# Minibinder replacements against a DUF4783 protein from Taibaiella

The target is a DUF4783 domain-containing protein from Taibaiella, and the sequence shown may be just one domain of it.

Target sequence: MKKYLSIFFTVMLLFNNVMAQPKVAEVIDVLSGTNIENVVRYFDNVVDITINDNQSTYSKAQAEMVMKNFFDKNNVSGFQVKYKGVAPNDESFYLIGDLSTKGHGAYRVYFFFKQKGKAHVLQEMKFELN

Starting 63-residue minibinder: SYKGLTADQAVEIIRRLRDAGAPASELLRAVGRIAYYNPDLDIADLRKMRRIVSQAPGIRLEN

A model of the two together, with the target as the first chain:
């Protein structure tokens, strides 16, 4: 069975390399495409949200309501990351991307995440209609 | 505010924040806000600012 054992070992090495990817890539994967409503799962206890230059600070529960209303009202259909920046040791990162909608244009989006324990939490979001 | 910045102005803001002792996470937050408000900045300009973030004194592991 030397052939199958070698293939299995090679596949195991590939999985380990994928699992070693930065947590930024995991967050991007979770949020990309039609999955952008998953963003609420990352909210810190307090989140700054700016929509078309109207900035407010919300509790997590308030931010969840604001974002669900925003996603529903605008028929949000997808999210694609365009740029990212990562601080040393994955301490924090930003994502800048495009939020597509059905019939309401596209939004330029900014997310800022900071490490809190073993996880990253979202502290700041900005959305501006293009 | 961060709107309407040239690349040189953006880099200088980040450099001044670094020189004032801002931690890497706050420098990166500023870079991200600048990038968001100034979509005409290209990848080379963003990399220049992120290089300054990498030069920030001390890496802190905050809880």
């Amino acid at each position: 069975m030397k052939k199958y054992l070698s293939i299995f070992f090679t596949v195991m090495l590939l999985f380990n390399n994928v699992m070693a990817q930065p947590k930024v890539a995991e967050v991007i994967d979770v949020l990309s495409g039609t999955n952008i409503e998953n963003v609420v799962r990352y909210f810190d206890n307090v989140v700054d949200i700016t929509i078309n230059d109207n900035q407010s600070t919300y509790s997590k529960a308030q931010a969840e309501m604001v974002m669900k209303n925003f996603f529903d009202k605008n028929n949000v259909s997808g999210f694609q990351v365009k740029y990212k920046g990562v601080a040393p040791n994955d301490e924090s990162f930003y994502l800048i991307g495009d939020l597509s909608t059905k019939g309401h244009g596209a939004y330029r989006v900014y997310f800022f995440f900071k490490q809190k324990g073993k996880a990253h939490v979202l502290q700041e979001m900005k959305f501006e209609l293009n | 505010s961060y709107k309407g910045l040239t690349a040189d102005q953006a880099v200088e803001i980040i450099r001044r924040l670094r020189d004032a002792g801002a931690p890497a996470s706050e420098l990166l937050r500023a870079v991200g806000r600048i990038a968001y408000y100034n979509p005409d900045l290209d990848i080379a300009d963003l990399r220049k600012m992120r290089r300054i973030v990498s030069q920030a004194p001390g890496i802190r592991l905050e809880n």

The site is mostly strand surface, including target Y83–V86, S92–Y94, R108–Y110, F112, Q123, E124 and K126–E128, bordered by loop residues D53, A87, P88 and E91. The binder meets it chiefly with helices 2 and 3. All structures are computed, and every statement about binding rests on a predicted score rather than a measurement. Each step is compared with the parent, the best design so far. Replacements are always in the binder.

## Step 1: Y36→F + N63→D

Y36, in helix 2, lies against target R108, V109, Y110 and K126, hydrogen-bonding to R108 and the E128 backbone. Terminal N63 grazes target K116 and G117. The pair is predicted to strengthen binding and becomes the parent. F36 loses the E128 hydrogen bond but adds packing against F127 and E128, while D63 makes no lasting contact. Broader packing may help, although neither replacement is isolated.

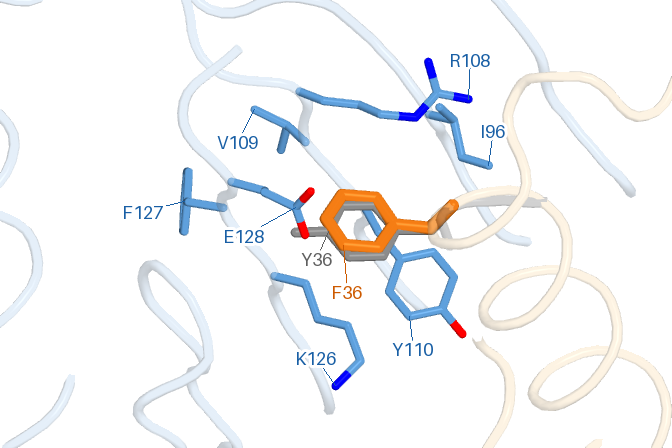
Y36→F beside target R108, Y110 and K126, with the old side chain gray, the new one orange and target residues blue. Each close-up shows one of several predicted models, with close polar atoms joined by dashes; some don't hold up in repeat predictions, and the text doesn't count them.

## Step 2: L28→Y + F36→S

In helix 2, L28 nestles among target G85–A87, S92–Y94 and F112, while F36 covers the patch around Y110. Computed binding goes down sharply, and the parent stays. Y28 hydrogen-bonds to the V86 backbone but loses S92, F93 and F112, and S36 retains only Y110. Tyrosine may be too bulky for the space leucine fills, though this step alone cannot apportion the loss.

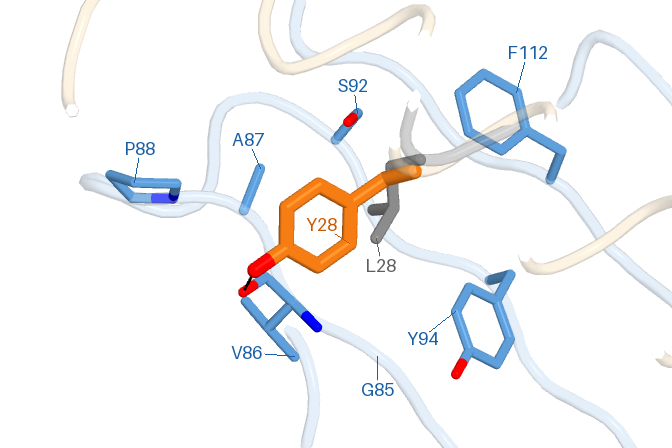
L28→Y with target G85–P88, S92, Y94 and F112.

## Step 3: I43→E + S54→F

In helix 3, I43 rests on target Y83 and S54 just reaches P88. The change is predicted to be beneficial, and both replacements are carried forward. F54 now packs against P88, as aromatic rings often do with proline, whereas E43 largely releases Y83. Which replacement supplies the gain is unresolved.

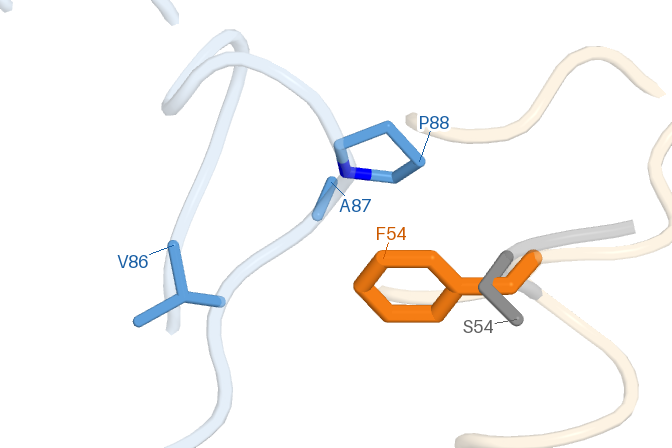
S54→F with target V86, A87 and P88.

## Step 4: L27→I + D40→E

Neither L27 in helix 2 nor loop residue D40 holds a target contact. The pair is predicted to be neutral and is not kept. Both new side chains also stay off the target, consistent with conservative changes outside the interface.

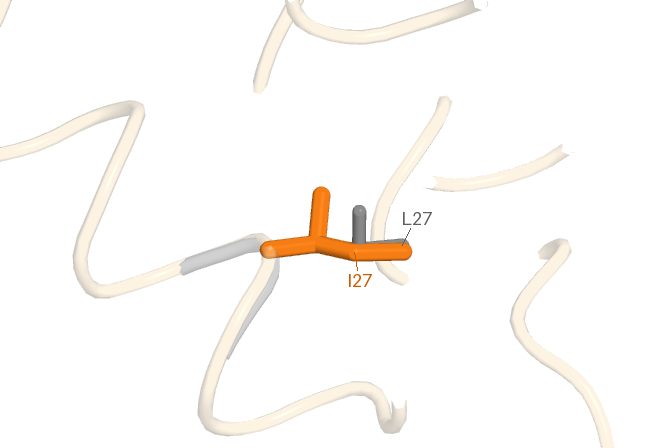
L27→I, with no target residue near enough to draw.

## Step 5: F36→R + F54→Y

F36 spans target R108–Y110 and K126–E128, and F54 sits on P88. The variant is far inferior by the score and is dropped. R36 forms a salt bridge with E128 but gives up packing on R108, V109 and F127. Y54 keeps P88 and adds a hydrogen bond to the V86 backbone. A positive charge near target R108 and K126 is a plausible cause.

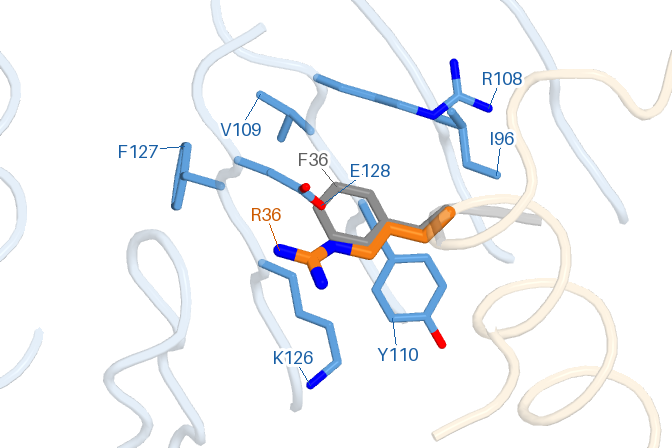
F36→R with target R108, Y110, K126 and E128.

## Step 6: Y37→D + F54→E

Y37, in helix 2, hydrogen-bonds to and leans on target K126, while F54 contacts P88. Computed binding holds level, so the parent remains. Both acidic side chains only brush those partners, suggesting that neither aromatic contact is essential.

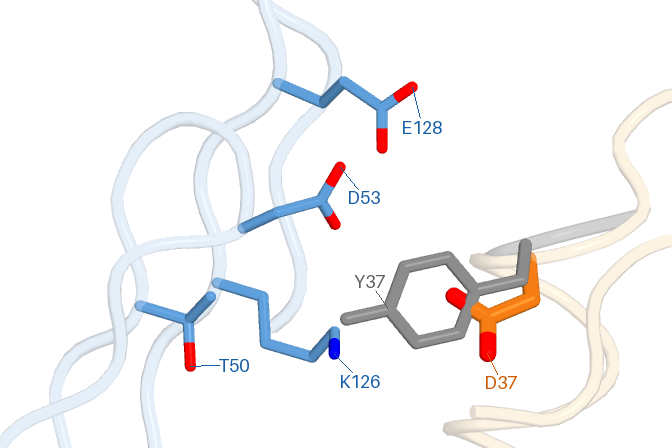
Y37→D with target T50, D53, K126 and E128.

## Step 7: G4→K + V31→I

Loop residue G4 has no lasting partner, and V31 in helix 2 touches target Y94. No appreciable change in binding is predicted, and neither replacement is retained. K4 stays free and I31 keeps Y94, so there appears to be room for an extra methyl group but little reward.

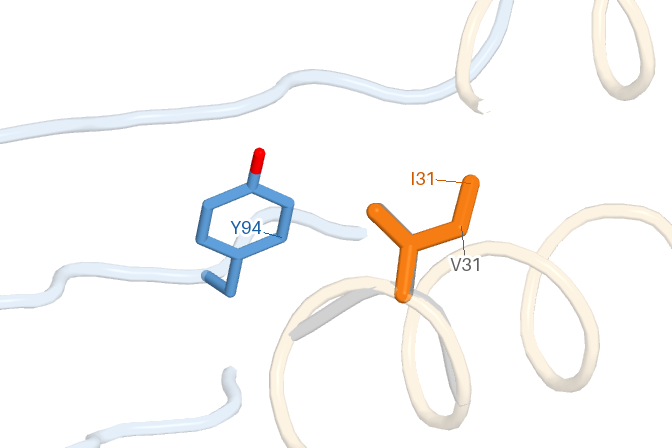
V31→I with target Y94.

## Step 8: Q9→E + L46→S

Q9 in helix 1 lies off the interface, and L46 in helix 3 skims target Y94. The variant ties with the parent by the score and is set aside. Neither new residue engages the target, implying that the light L46 contact contributes little.

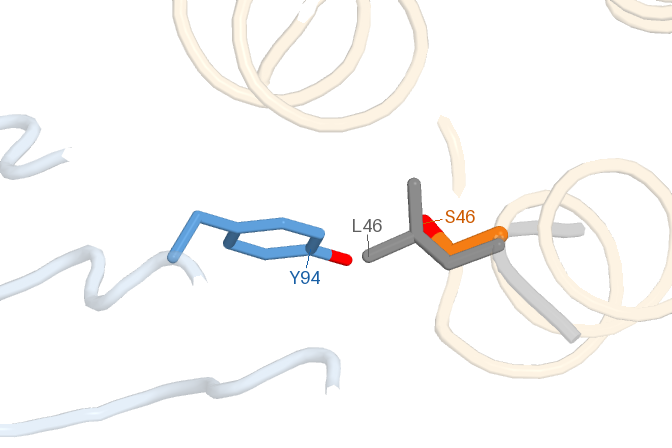
L46→S with target Y94.

## Step 9: S25→D + L28→A

S25, in helix 2, makes a backbone hydrogen bond with target E91 and touches K114. L28 fills the space by Y94 and F112. These replacements are predicted to weaken binding and are discarded. D25 gains a salt bridge with K114, but A28 scarcely reaches its neighbours. Lost hydrophobic packing probably outweighs the new ion pair.

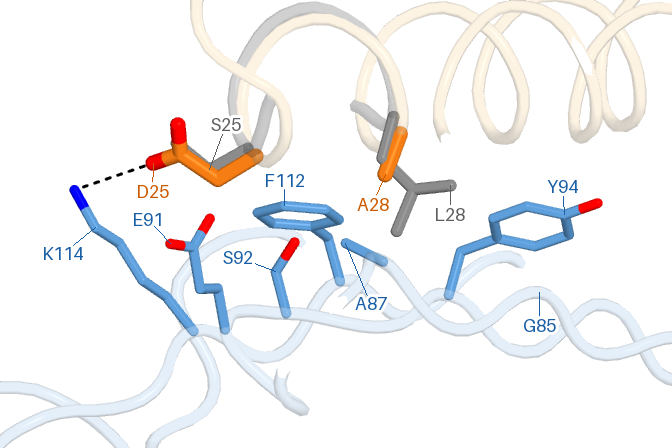
L28→A and S25→D with target E91, Y94, F112 and K114.

## Step 10: G4→F + F54→S

G4 is away from the target, whereas F54 lies on target P88. The predicted effect is neutral, leaving the parent in place. F4 finds no partner and S54 nearly loses P88. This reversal argues against crediting the F54 ring alone for step 3.

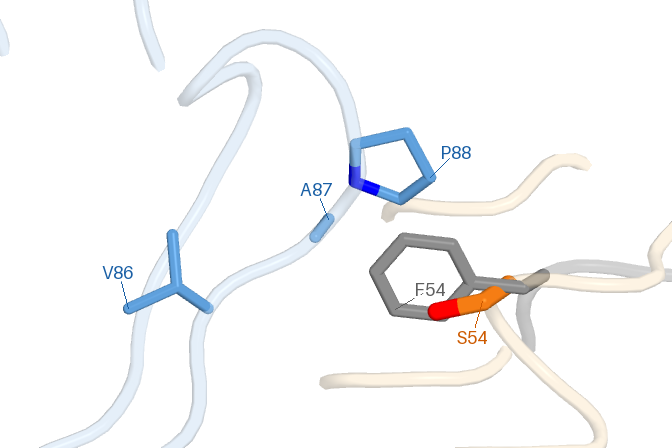
F54→S with target V86, A87 and P88.

## Step 11: A24→S + Y37→V

A24, in helix 2, grazes target P88 and E91, and Y37 engages K126. Computed binding is essentially unchanged, and the pair is not adopted. S24 packs against P88 and hydrogen-bonds to E91, while V37 leaves the target. The effects may cancel, or both may be small.

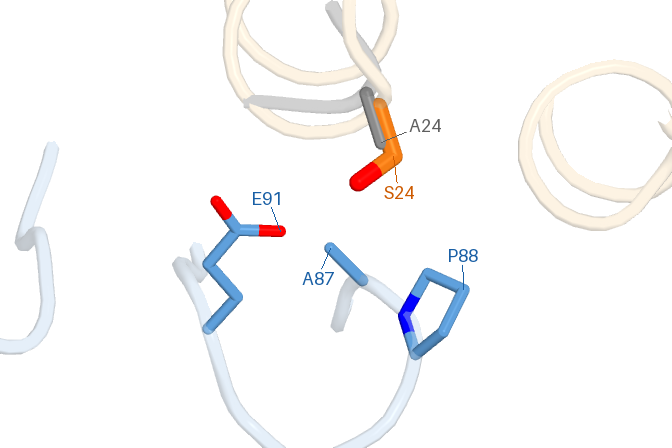
A24→S with target A87, P88 and E91.

## Step 12: L28→F + F36→Q

L28 and F36 are the binder's most broadly packed residues, centred near target Y94 and Y110 respectively. Replacing both is predicted to be strongly deleterious, and the parent stands. No reliable binding arrangement emerges, so contacts cannot explain the result. Crowding at position 28 would fit step 2, but Q36 may also contribute.

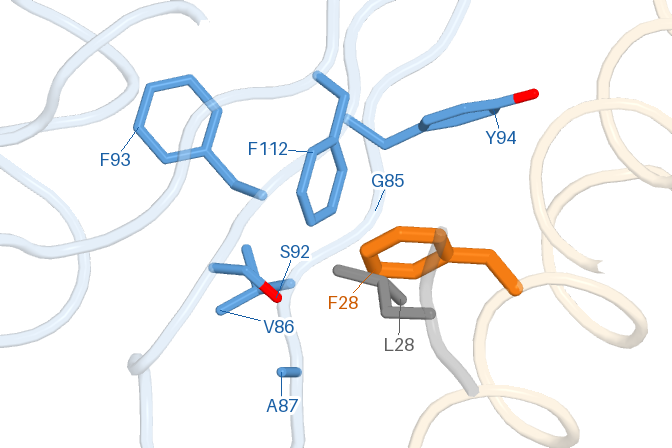
L28→F with target G85–A87, S92–Y94 and F112.

## Step 13: R29→V + Y37→K

R29, in helix 2, touches target F112, forms a salt bridge with E124, hydrogen-bonds to Q123 and has a backbone hydrogen bond with Y110. Y37 meets K126. The pair is predicted to diminish binding and is rejected. V29 keeps only F112, while K37 pairs with target D53 and E128. Since position 37 has tolerated other replacements, losing the arginine's polar network is the likelier cause.

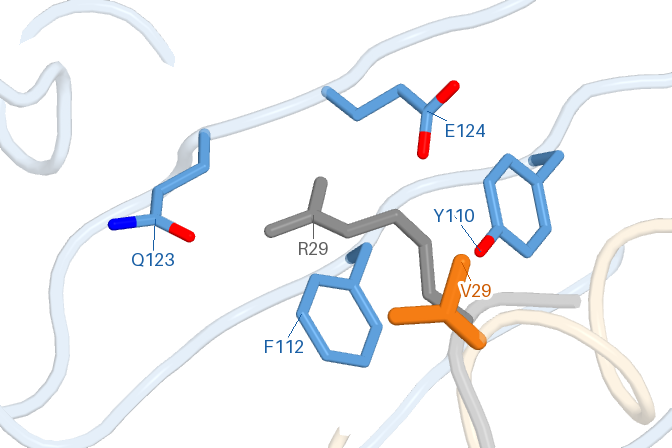
R29→V with target Y110, F112, Q123 and E124.

## Step 14: F36→S + F54→D

F36 covers target R108–Y110 and K126–E128, and F54 rests against P88. The variant is on a par with the parent by the score and is not kept. S36 touches only Y110 and D54 hardly meets P88, so the contacts do not explain this tolerance. It does point to Y28 as the main liability in step 2.

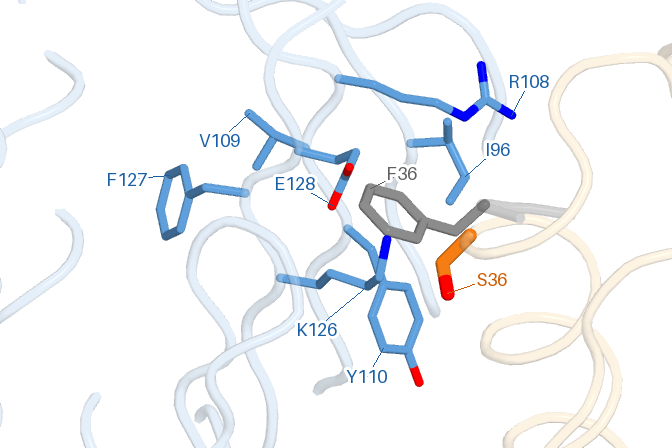
F36→S with target R108, Y110 and K126–E128.

## Step 15: A24→V + F36→E

A24 sits lightly by target P88 and E91, while F36 packs between R108 and E128. Computed binding falls steeply, and the variant is dropped. The model cannot place this binder with confidence. A carboxylate near E128 may be unfavorable, but a cost from V24 cannot be excluded.

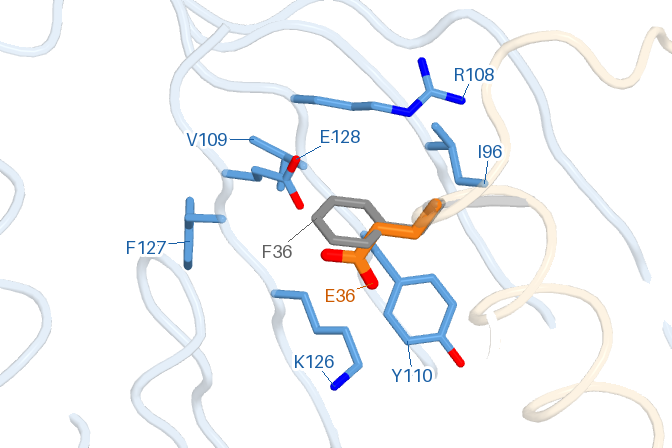
F36→E, overlaid on the parent's pose, with target R108, Y110, K126 and E128.

## Step 16: V31→A + F36→Y

V31 contacts target Y94, and F36 lies across the Y110 patch. Binding is predicted to stay about the same, and the parent is retained. A31 mostly withdraws from Y94, while Y36 restores the hydrogen bond to the E128 backbone. Either ring seems acceptable, which cautions against crediting F36 alone for step 1.

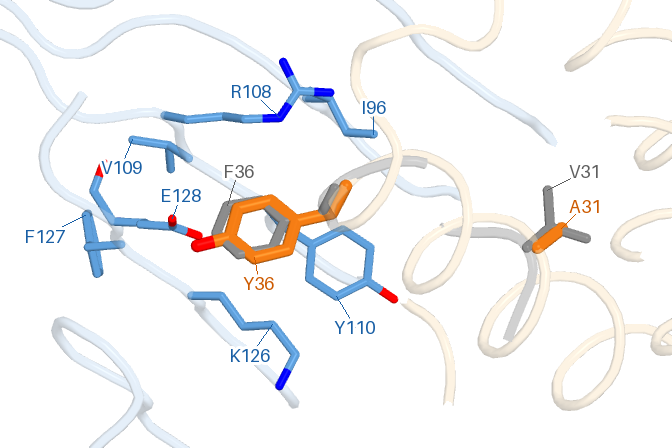
F36→Y, from the V31→A + F36→Y variant, with target R108, Y110 and E128.

## Step 17: S25→H + R33→I

S25 contacts target E91 and K114. R33, in helix 2, lies on Y110 and K126 and forms a salt bridge with E124. The pair is predicted to be neutral and is not carried forward. H25 engages both E91 and K114, and I33 preserves the packing. Losing the salt bridge may be offset by relieving repulsion from K126.

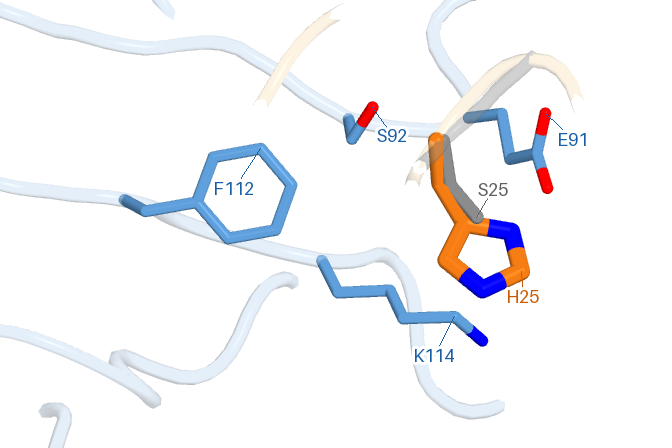
S25→H with target E91, S92, F112 and K114.

## Step 18: R29→V + E43→D

R29 links target Y110, F112, Q123 and E124, whereas E43 only skirts Y83. Computed binding goes down, so the parent stays. V29 again retains just F112, and D43 remains marginal. A second loss with a different accompanying replacement reinforces the inference that R29 matters.

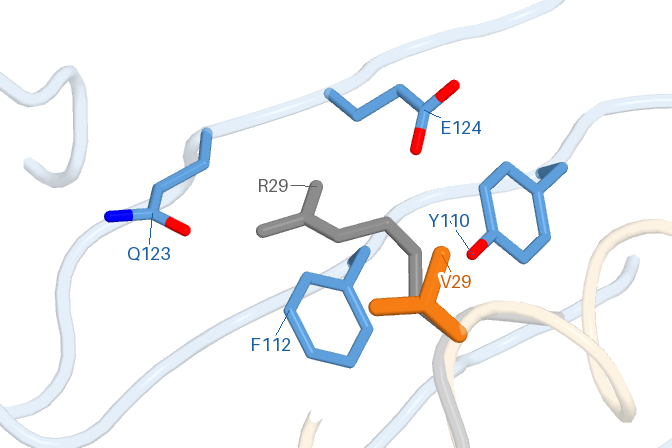
R29→V with target Y110, F112, Q123 and E124.

## Step 19: V31→I + F36→E

V31 meets target Y94, and F36 spans R108–Y110 and K126–E128. The pair is predicted to weaken binding greatly and is discarded. The binder shifts, with I31 still on Y94 and E36 paired with K126 but close to the like-charged E128. Because I31 was tolerated in step 7, E36 is the probable cause.

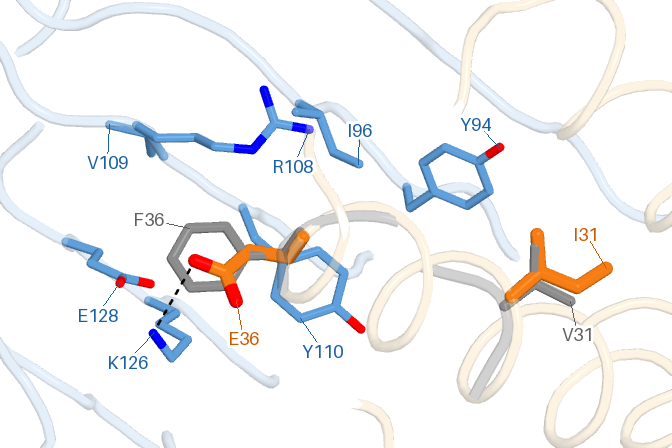
F36→E and V31→I with target Y94, Y110, K126 and E128.

## Final design: Y36→F + I43→E + S54→F + N63→D

The step 3 design is the best overall. It is superior to the start by the score, and its interface is predicted with confidence.

Final sequence: SYKGLTADQAVEIIRRLRDAGAPASELLRAVGRIAFYNPDLDEADLRKMRRIVFQAPGIRLED

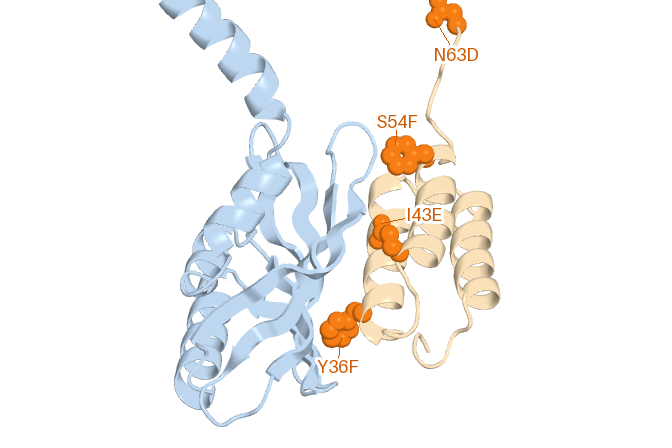
The final complex, with the target pale blue, the binder pale orange and side chains that differ from the start as orange spheres.

## What the target wants from a binder

The predictions favor an interface carried by helix 2. Binder position 28 suits leucine, which fits among target G85–A87, Y94 and F112; variants bearing alanine or an aromatic ring there all fare worse. Position 29 favors arginine, long enough to cross F112 and reach Q123 and E124. Position 36 accepts phenylalanine or tyrosine over target Y110 and K126, and serine is tolerated in one pairing. Glutamate and arginine are best avoided there despite their salt bridges, and glutamine remains doubtful.

Binder positions 31, 33, 37 and 54 appear permissive, and E43 and D63 are retained without a demonstrated individual benefit. Overall, the predictions favor preserving the leucine fit, the arginine network and an uncharged position 36 over adding peripheral contacts.